The target is a bacterial DUF739 family protein.

Target sequence: MCEKIIFDYSKLKGKIIEKFKTQGNFAAANQLSDRSMSLKLNNGIGLSQEEILKWCKLLDIEISDIPVYFFIQKVSKTKLSREDT

Starting antibody Fv, numbered sequentially along each chain: VH: QVQLVQSGAEVKKPGASVKVSCKASGYTFTSYIISWVRQAPGQGIEWMGWILPGYGLKNYAQKVQGRVTMTTDRSTSTAYMDLRSLRSDDTAVYYCARFGSSRRGRRLSYTGMKVWGQGTTVTVSS VL: DVVMTQSPLSLPVTLGQPASISCRSSQSDPDNKLRKPINWFQQRPGQSPRRLIYKGSNRDSGVPDRFSGSGSGTDFTLKISRVEAEDVGFYYCMQQSIDNGTFGGGTKVEIK

Co-folded model of the target and the binder:
Amino acid sequence: MCEKIIFDYSKLKGKIIEKFKTQGNFAAANQLSDRSMSLKLNNGIGLSQEEILKWCKLLDIEISDIPVYFFIQKVSKTKLSREDT
Amino acid sequence: QVQLVQSGAEVKKPGASVKVSCKASGYTFTSYIISWVRQAPGQGIEWMGWILPGYGLKNYAQKVQGRVTMTTDRSTSTAYMDLRSLRSDDTAVYYCARFGSSRRGRRLSYTGMKVWGQGTTVTVSS
Amino acid sequence: DVVMTQSPLSLPVTLGQPASISCRSSQSDPDNKLRKPINWFQQRPGQSPRRLIYKGSNRDSGVPDRFSGSGSGTDFTLKISRVEAEDVGFYYCMQQSIDNGTFGGGTKVEIK
Repeated sequence: MCEKIIFDYSKLKGKIIEKFKTQGNFAAANQLSDRSMSLKLNNGIGLSQEEILKWCKLLDIEISDIPVYFFIQKVSKTKLSREDT
Repeated sequence: QVQLVQSGAEVKKPGASVKVSCKASGYTFTSYIISWVRQAPGQGIEWMGWILPGYGLKNYAQKVQGRVTMTTDRSTSTAYMDLRSLRSDDTAVYYCARFGSSRRGRRLSYTGMKVWGQGTTVTVSS
Repeated sequence: DVVMTQSPLSLPVTLGQPASISCRSSQSDPDNKLRKPINWFQQRPGQSPRRLIYKGSNRDSGVPDRFSGSGSGTDFTLKISRVEAEDVGFYYCMQQSIDNGTFGGGTKVEIK
């Protein structure tokens, strides 16, 4: 049973590498630790509205592309627990 | 077919509020940004803001910041624009517009305002 | 903050002749590294706006090939290679950033 929306950040990760060369460089530009950045990009913690808008500016992402970079849902059922039966 | 259908014309007094609806059909409501614009009689088009349904992500034009609230209802696929403390210069036709998309191979990208509602006339009589 | 200035404000044209509408943004990327999306819209009398051009030069499906968009930086142009009677109406450029959106003031195209 799905309790949490999981987003596919593959395109966002690609854009980060294109513009900043590493996730670590992008984390530094955002005053985030490497761990915090990894957690955000792996759906461990969420992105705030303020972060999404800030990241769009840093990465030159147009408003029209926000859904493609930030809101593509993964097919999510493969990792969720199920009742024994 | 993608379609945006707006609520009917409104007549209001200064100081009141108006809430315009924009019912979307023919697509996945939470996948596309909806923008709101307005056009005063005989004037050009003024942008008011945008909202991505279902995720709380939105931004408002500075000129209407503090007086506007944009919301959505996923169960009815409807976007709303609520404008408060109305003034006579808020008299306009209000439009919702959904961003478009294009496909190149398997790659989907979004293209800015493309699909427009029919407009909602709001008259604020002084 | 961003102002989009269109010229001319009124454009009387002869049927079959070209028309050109300019749009200038008050703000650009100083390093010419930030791309700003621009759209062009047509509004026929009594109708909702209709998008003609997106992302500077891409024509929407169903838009006749006599319409073309060009430009970069702060200067953008919509051209109609041969004006037809159905092209009468208002034309608007629009530039959208993440936290702002601005339409130009509009250009009225009419047949003289």

All structures and outcomes here come from computational prediction, and none from experiment.

## Round 1: heavy G56E

Claim: heavy G56E is a better predicted binder than the incumbent, the best design so far. Agree or disagree?

Result: Disagree; it is about equal, and the starting design stays. In CDR-H2, glycine only grazes target Q49, and glutamate does the same. The added charge finds no partner.

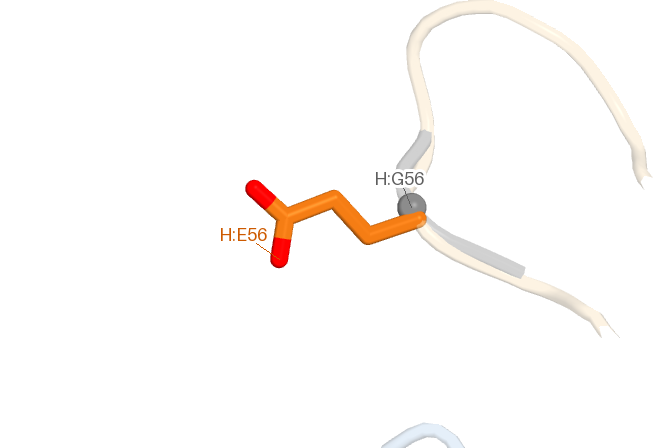
Heavy G56E, with no target residue near enough to draw; close-ups show old side chains in gray, new ones in orange and target residues in blue. Only one of the repeated predictions is pictured each time, with dashes for its possible hydrogen bonds; only those that persist from model to model count as bonds in the text.

## Round 2: heavy K58M

True or false: heavy K58M boosts predicted affinity.

Result: False; it stays about level, and the change is dropped. This CDR-H2 residue hydrogen bonds to target Q49 through its backbone. Methionine keeps that bond, which probably explains why the lysine is dispensable.

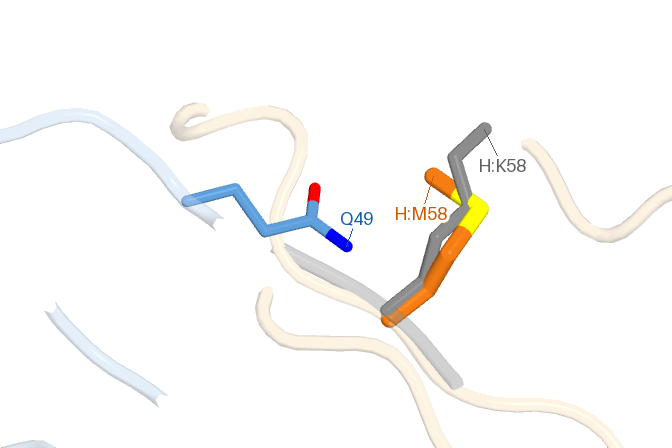
Heavy K58M beside target Q49.

## Round 3: light P37R

Does light P37R leave predicted binding unchanged?

Result: No, it goes up, and this variant becomes the incumbent. Proline in CDR-L1 rests against target E62. Arginine keeps that contact and adds a salt bridge, while light I98 loses touch with target L53. The charge pairing may help, but so might freeing the loop from a rigid proline.

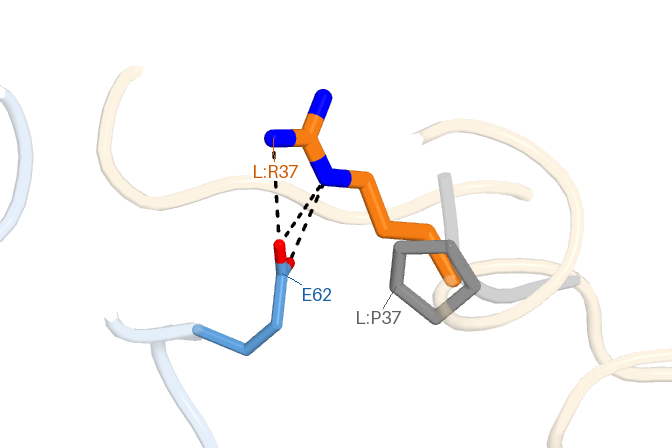
Light P37R and target E62, with the old binder laid onto the new pose.

## Round 4: light I98L and D99G

In the model, do light I98L and D99G together tighten or loosen the complex?

Result: They loosen it, so both are dropped. In CDR-L3, I98 lies against target C56, I63 and I66; leucine trades I66 for K57. Glycine gives up the salt bridge from D99 to target K57 and merely brushes I63.

The binder also repositions, with light R37 gaining a salt bridge to target D60 and light K36 losing its packing against E62. Neither change can be blamed alone.

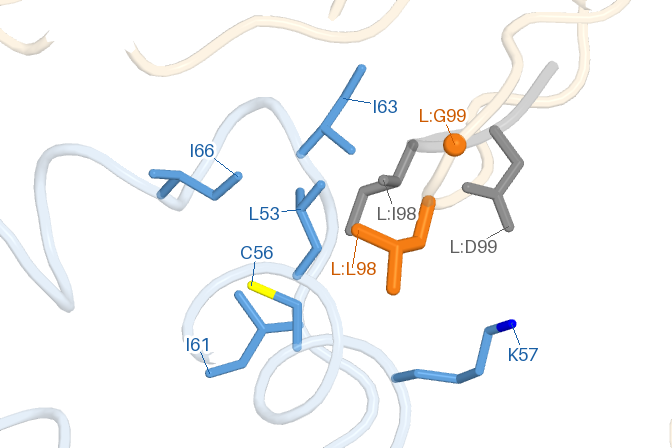
Light I98L and D99G among target L53, C56, K57, I61, I63 and I66.

## Round 5: heavy L52V

Is heavy L52V predicted to give the better binder?

Result: Yes, and it becomes the incumbent. Both side chains sit against target F71 from CDR-H2, and heavy Y110 loses its contact with target P67. No new contact explains the gain. Perhaps the smaller valine fits more comfortably while still offering a nonpolar surface to the ring.

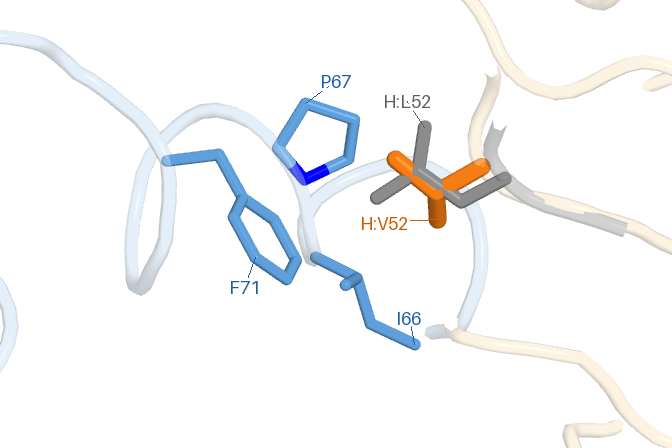
Heavy L52V near target I66, P67 and F71.

## Round 6: heavy G26R and S109I

Compare the incumbent with a variant carrying heavy G26R and S109I: which is predicted to bind more tightly?

Result: The variant, and both changes carry forward. Neither position 26 in CDR-H1 nor 109 in CDR-H3 holds a lasting contact with the target, before or after. The contacts leave this gain unexplained, and the credit cannot be divided.

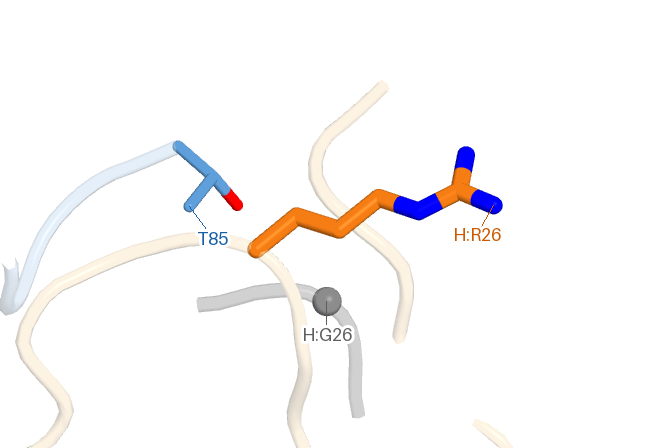
Heavy G26R with target T85.

## Round 7: heavy I33L and light K36V

Claim: heavy I33L with light K36V improves predicted binding. Agree or disagree?

Result: Disagree; it is about equal, and the incumbent stays. Leucine in CDR-H1 keeps isoleucine's contacts with target I63 and P67. In CDR-L1, valine gives up lysine's packing and salt bridge with target E62, hardly reaching it. That bridge seems expendable, perhaps because light R37 also pairs with E62.

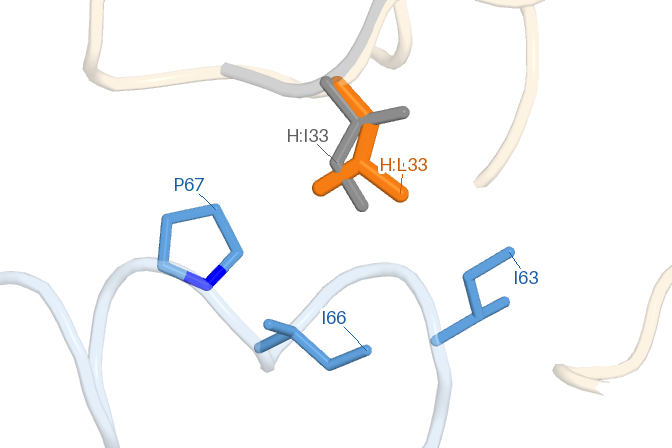
Heavy I33L beside target I63, I66 and P67.

## Round 8: heavy L57V and F99S

True or false: heavy L57V with F99S raises predicted affinity.

Result: False; it falls sharply, and both are dropped. In the incumbent, L57 in CDR-H2 nestles among target Q49, I52, L53, I66 and F71, while F99 in CDR-H3 covers I63 and S64. The variant cannot be placed reliably, so its contacts are unknown. Shrinking both side chains plausibly strips away too much hydrophobic packing, though their shares are unresolved.

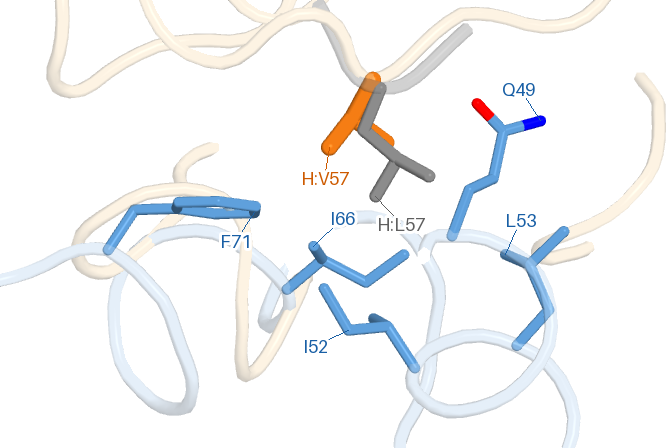
Heavy L57V laid onto the earlier design's pose, with target Q49, I52, L53, I66 and F71.

## Round 9: heavy Y55N

Does heavy Y55N leave modelled binding unchanged?

Result: No, it goes down, and tyrosine stays. This CDR-H2 tyrosine leans on target F7 and F71 and hydrogen bonds to Q73. Asparagine retains only F71, and heavy L57 loses target I66. A short amide probably cannot both cover the aromatic rings and reach the glutamine.

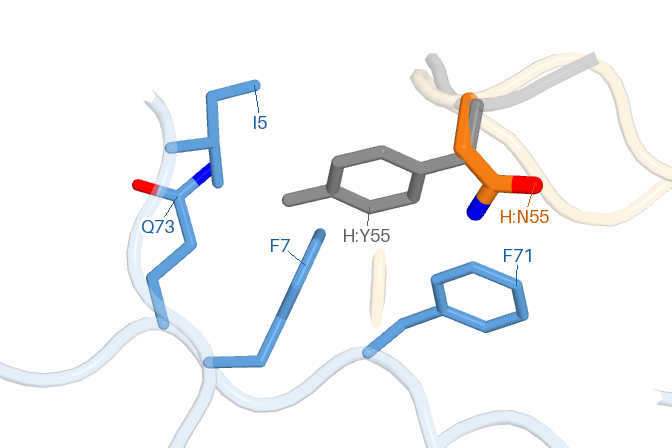
Heavy Y55N with target I5, F7, F71 and Q73.

## Round 10: heavy T28K and I33L

Do heavy T28K and I33L tighten or loosen the modelled complex?

Result: Neither; it is about the same, and neither change is kept. Position 28 in CDR-H1 has no persistent target contact as threonine or lysine. L33 again meets target I63 and P67. Together with round 7, this suggests that either hydrophobic isomer serves here.

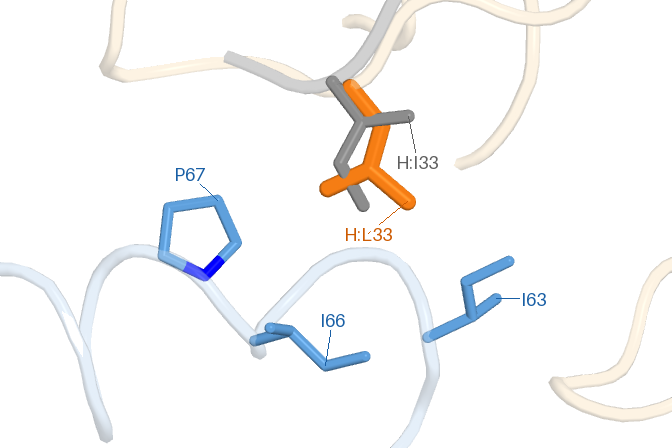
Heavy I33L against target I63, I66 and P67.

## Round 11: heavy T111E

Is heavy T111E predicted to outdo the incumbent?

Result: No, it is predicted far worse and is dropped. Threonine in CDR-H3 only skims target S64, and glutamate makes no lasting contact. Its neighbours rearrange, however: heavy Y110 loses its backbone hydrogen bond to S64, and light K36 its packing against target E62.

Heavy S101 gains hydrogen bonds to target S64 and D65, and heavy L108 meets K11, yet these do not compensate. A longer, negative side chain may disturb the loop beside this acidic stretch of the target.

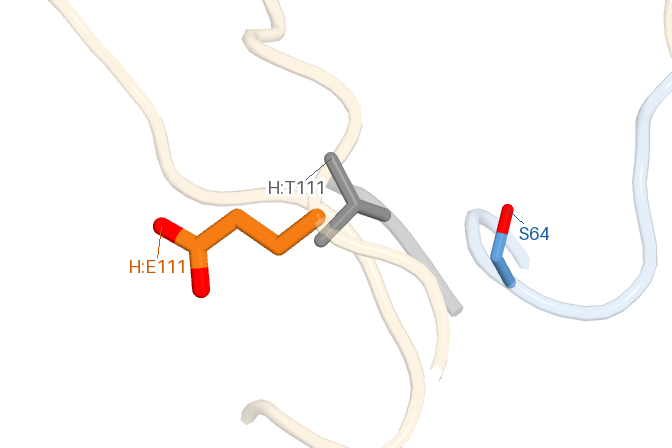
Heavy T111E near target S64.

## Round 12: heavy Y55L and K58L

Which is predicted to bind more tightly, the incumbent or a variant with heavy Y55L and K58L?

Result: The incumbent, by a wide margin, so it stays. L55 still touches target F7 and F71 but cannot hydrogen bond to Q73. L58 preserves the backbone bond to target Q49. The binder settles differently, with heavy L57 leaving target I66 and light S61 meeting T85. Rounds 2 and 9 make the lost tyrosine the likelier cause, though K58L is untested alone.

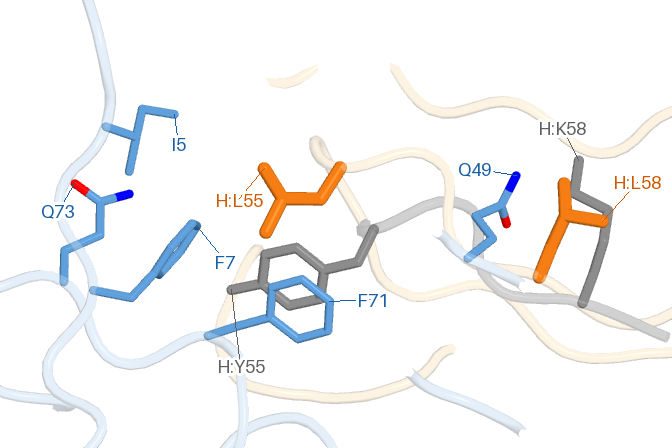
Heavy Y55L and K58L with target I5, F7, Q49, F71 and Q73.

## Round 13: heavy Y27L and light D99N

Claim: heavy Y27L with light D99N makes a better predicted binder. Agree or disagree?

Result: Disagree; it is far worse, and both are dropped. Position 27 in CDR-H1 has no stable target contact either way, though its ring might support the loop. Neutral N99 loses the salt bridge to target K57 and scarcely touches it.

Elsewhere, light R37 pairs with target D60, while light K33 approaches target K19, a like charge. The pair of changes leaves the cause open.

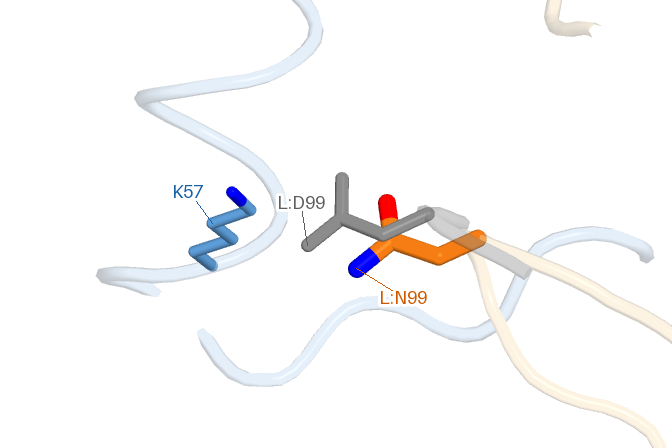
Light D99N beside target K57.

## Round 14: light R37E

True or false: light R37E boosts computed affinity.

Result: False; it stays about level, and arginine is retained. Reversing the charge removes this position's packing and salt bridge with target E62, but light K55 forms a bridge to E62 instead. That substitute may cushion the loss. Alternatively, the gain in round 3 may owe more to removing proline than to adding arginine.

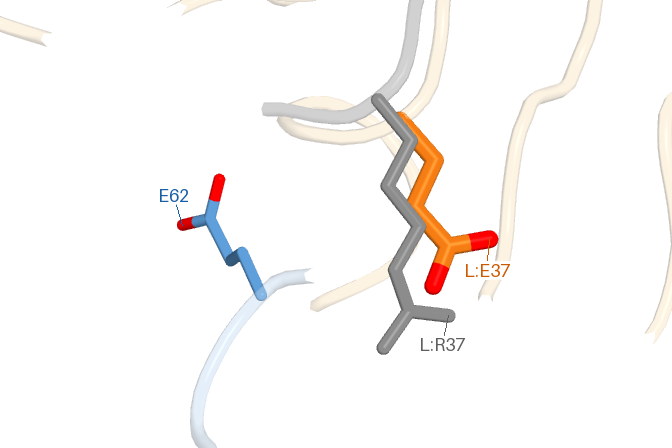
Light R37E and target E62.

## Round 15: heavy W50M

Does heavy W50M leave predicted binding unchanged?

Result: No, it drops steeply, and tryptophan stays. W50 in CDR-H2 spans target L53, I63 and I66. With methionine, the model finds no trustworthy arrangement of the complex. Being nonpolar is apparently insufficient: this helical surface seems to need a broad, rigid ring that a slender chain cannot replace.

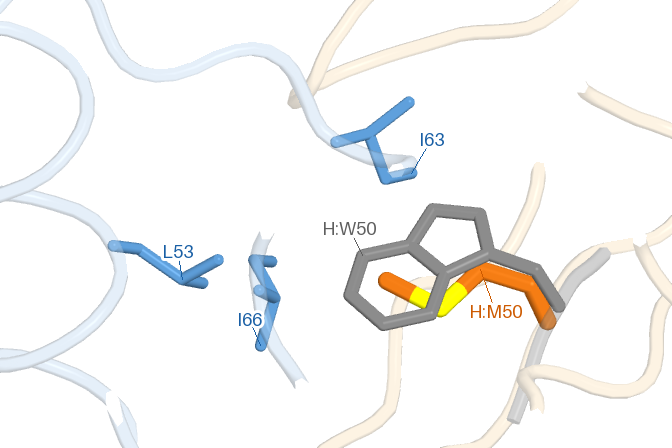
Heavy W50M with target L53, I63 and I66.

## Round 16: heavy Y55F and F99L

In the model, do heavy Y55F and F99L tighten or loosen the complex?

Result: They loosen it and are dropped. F55 contacts target F7, F71 and Q73 but lacks the hydroxyl for the hydrogen bond. L99 still meets target I63 and S64, with a smaller side chain. Every replacement of Y55 loses the Q73 bond and fares worse, which suggests the bond matters, but F99L may contribute here.

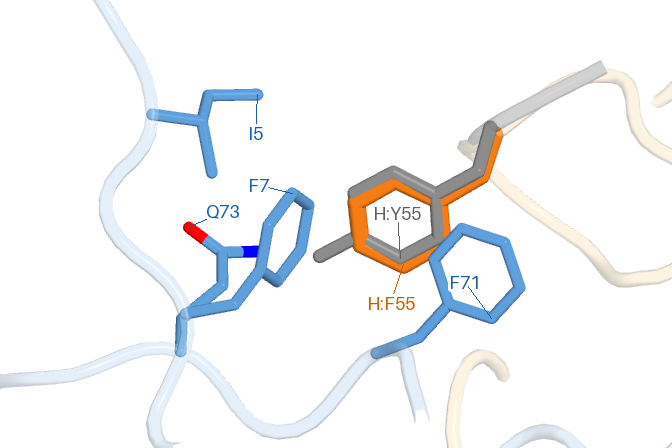
Heavy Y55F among target I5, F7, F71 and Q73.

## Round 17: heavy V52I

Is heavy V52I predicted to be the better binder?

Result: No, it is predicted worse, and valine stays. Isoleucine keeps target F71 and also reaches I66, but the binder moves on the target. Since valine beats both leucine and isoleucine, space here is probably tight, and an added contact need not mean a better fit.

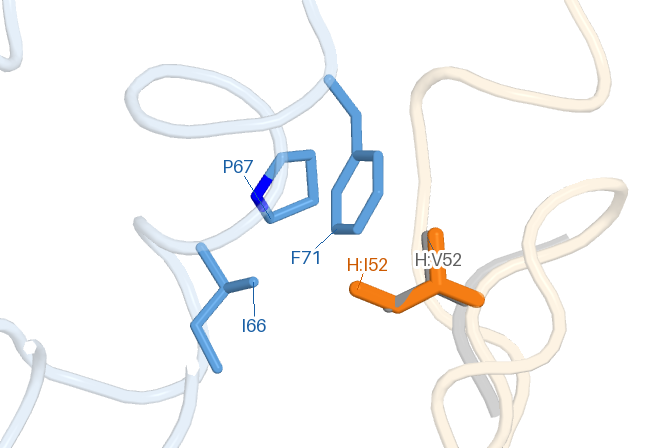
Heavy V52I beside target I66, P67 and F71.

## Round 18: light D99S

Compare light D99S with the incumbent: which has the stronger predicted binding?

Result: Neither; they look equivalent, and aspartate stays. Serine loses the salt bridge to target K57 and makes no consistent contact, at no evident cost. Losing that bridge is therefore unlikely to explain rounds 4 and 13 by itself. The accompanying changes, or effects specific to glycine and asparagine, remain candidates.

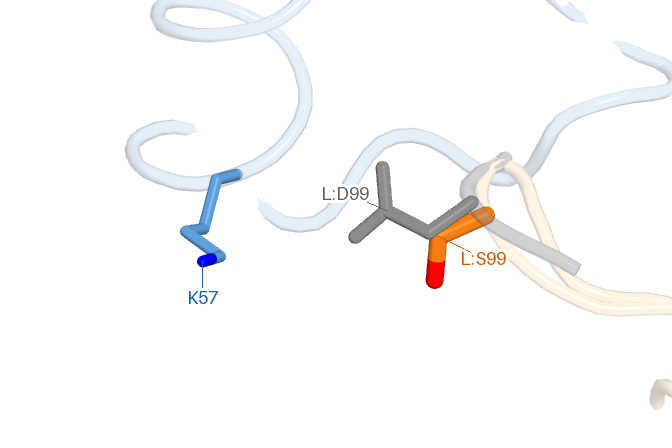
Light D99S near target K57.

## What the target wants

The best design is the incumbent from round 6, carrying light P37R and heavy G26R, L52V and S109I. It is predicted to bind far better than the start, with a confidently modelled interface.

Final sequence: VH: QVQLVQSGAEVKKPGASVKVSCKASRYTFTSYIISWVRQAPGQGIEWMGWIVPGYGLKNYAQKVQGRVTMTTDRSTSTAYMDLRSLRSDDTAVYYCARFGSSRRGRRLIYTGMKVWGQGTTVTVSS VL: DVVMTQSPLSLPVTLGQPASISCRSSQSDPDNKLRKRINWFQQRPGQSPRRLIYKGSNRDSGVPDRFSGSGSGTDFTLKISRVEAEDVGFYYCMQQSIDNGTFGGGTKVEIK

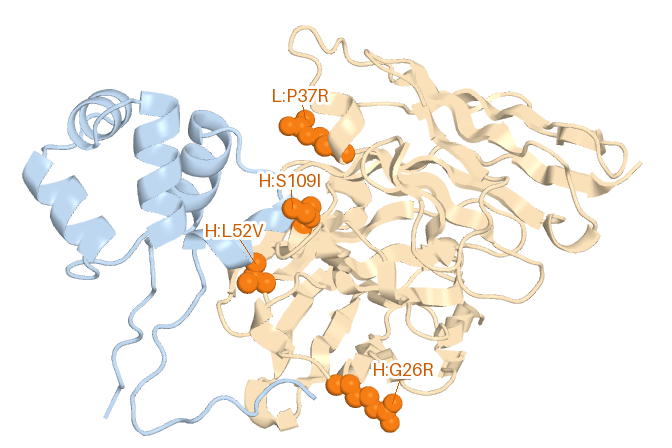
The whole final complex, target in pale blue and binder in pale orange, with side chains that differ from the start as orange spheres.

The predictions favor close hydrophobic coverage of target L53, I63, I66 and F71. They call for tryptophan at heavy 50, compact valine at heavy 52, and tyrosine at heavy 55 to join packing against target F7 and F71 with a hydrogen bond to Q73. They also support keeping heavy L57, heavy F99 and light I98, although these are only tested in paired changes. Heavy 33 accepts isoleucine or leucine, and heavy 58, bonding through its backbone, accepts lysine or methionine.

Salt bridges look more negotiable. Those from light K36 and R37 to target E62, and from light D99 to target K57, can each be lost with little predicted effect, though arginine is preferred to proline at light 37. Heavy R26 and I109 are favored as a pair, for reasons the contacts do not reveal.

The predictions argue against shrinking the large hydrophobic anchors, enlarging heavy 52, or placing glutamate at heavy 111, where the loop's backbone hydrogen bond from heavy Y110 to target S64 is lost.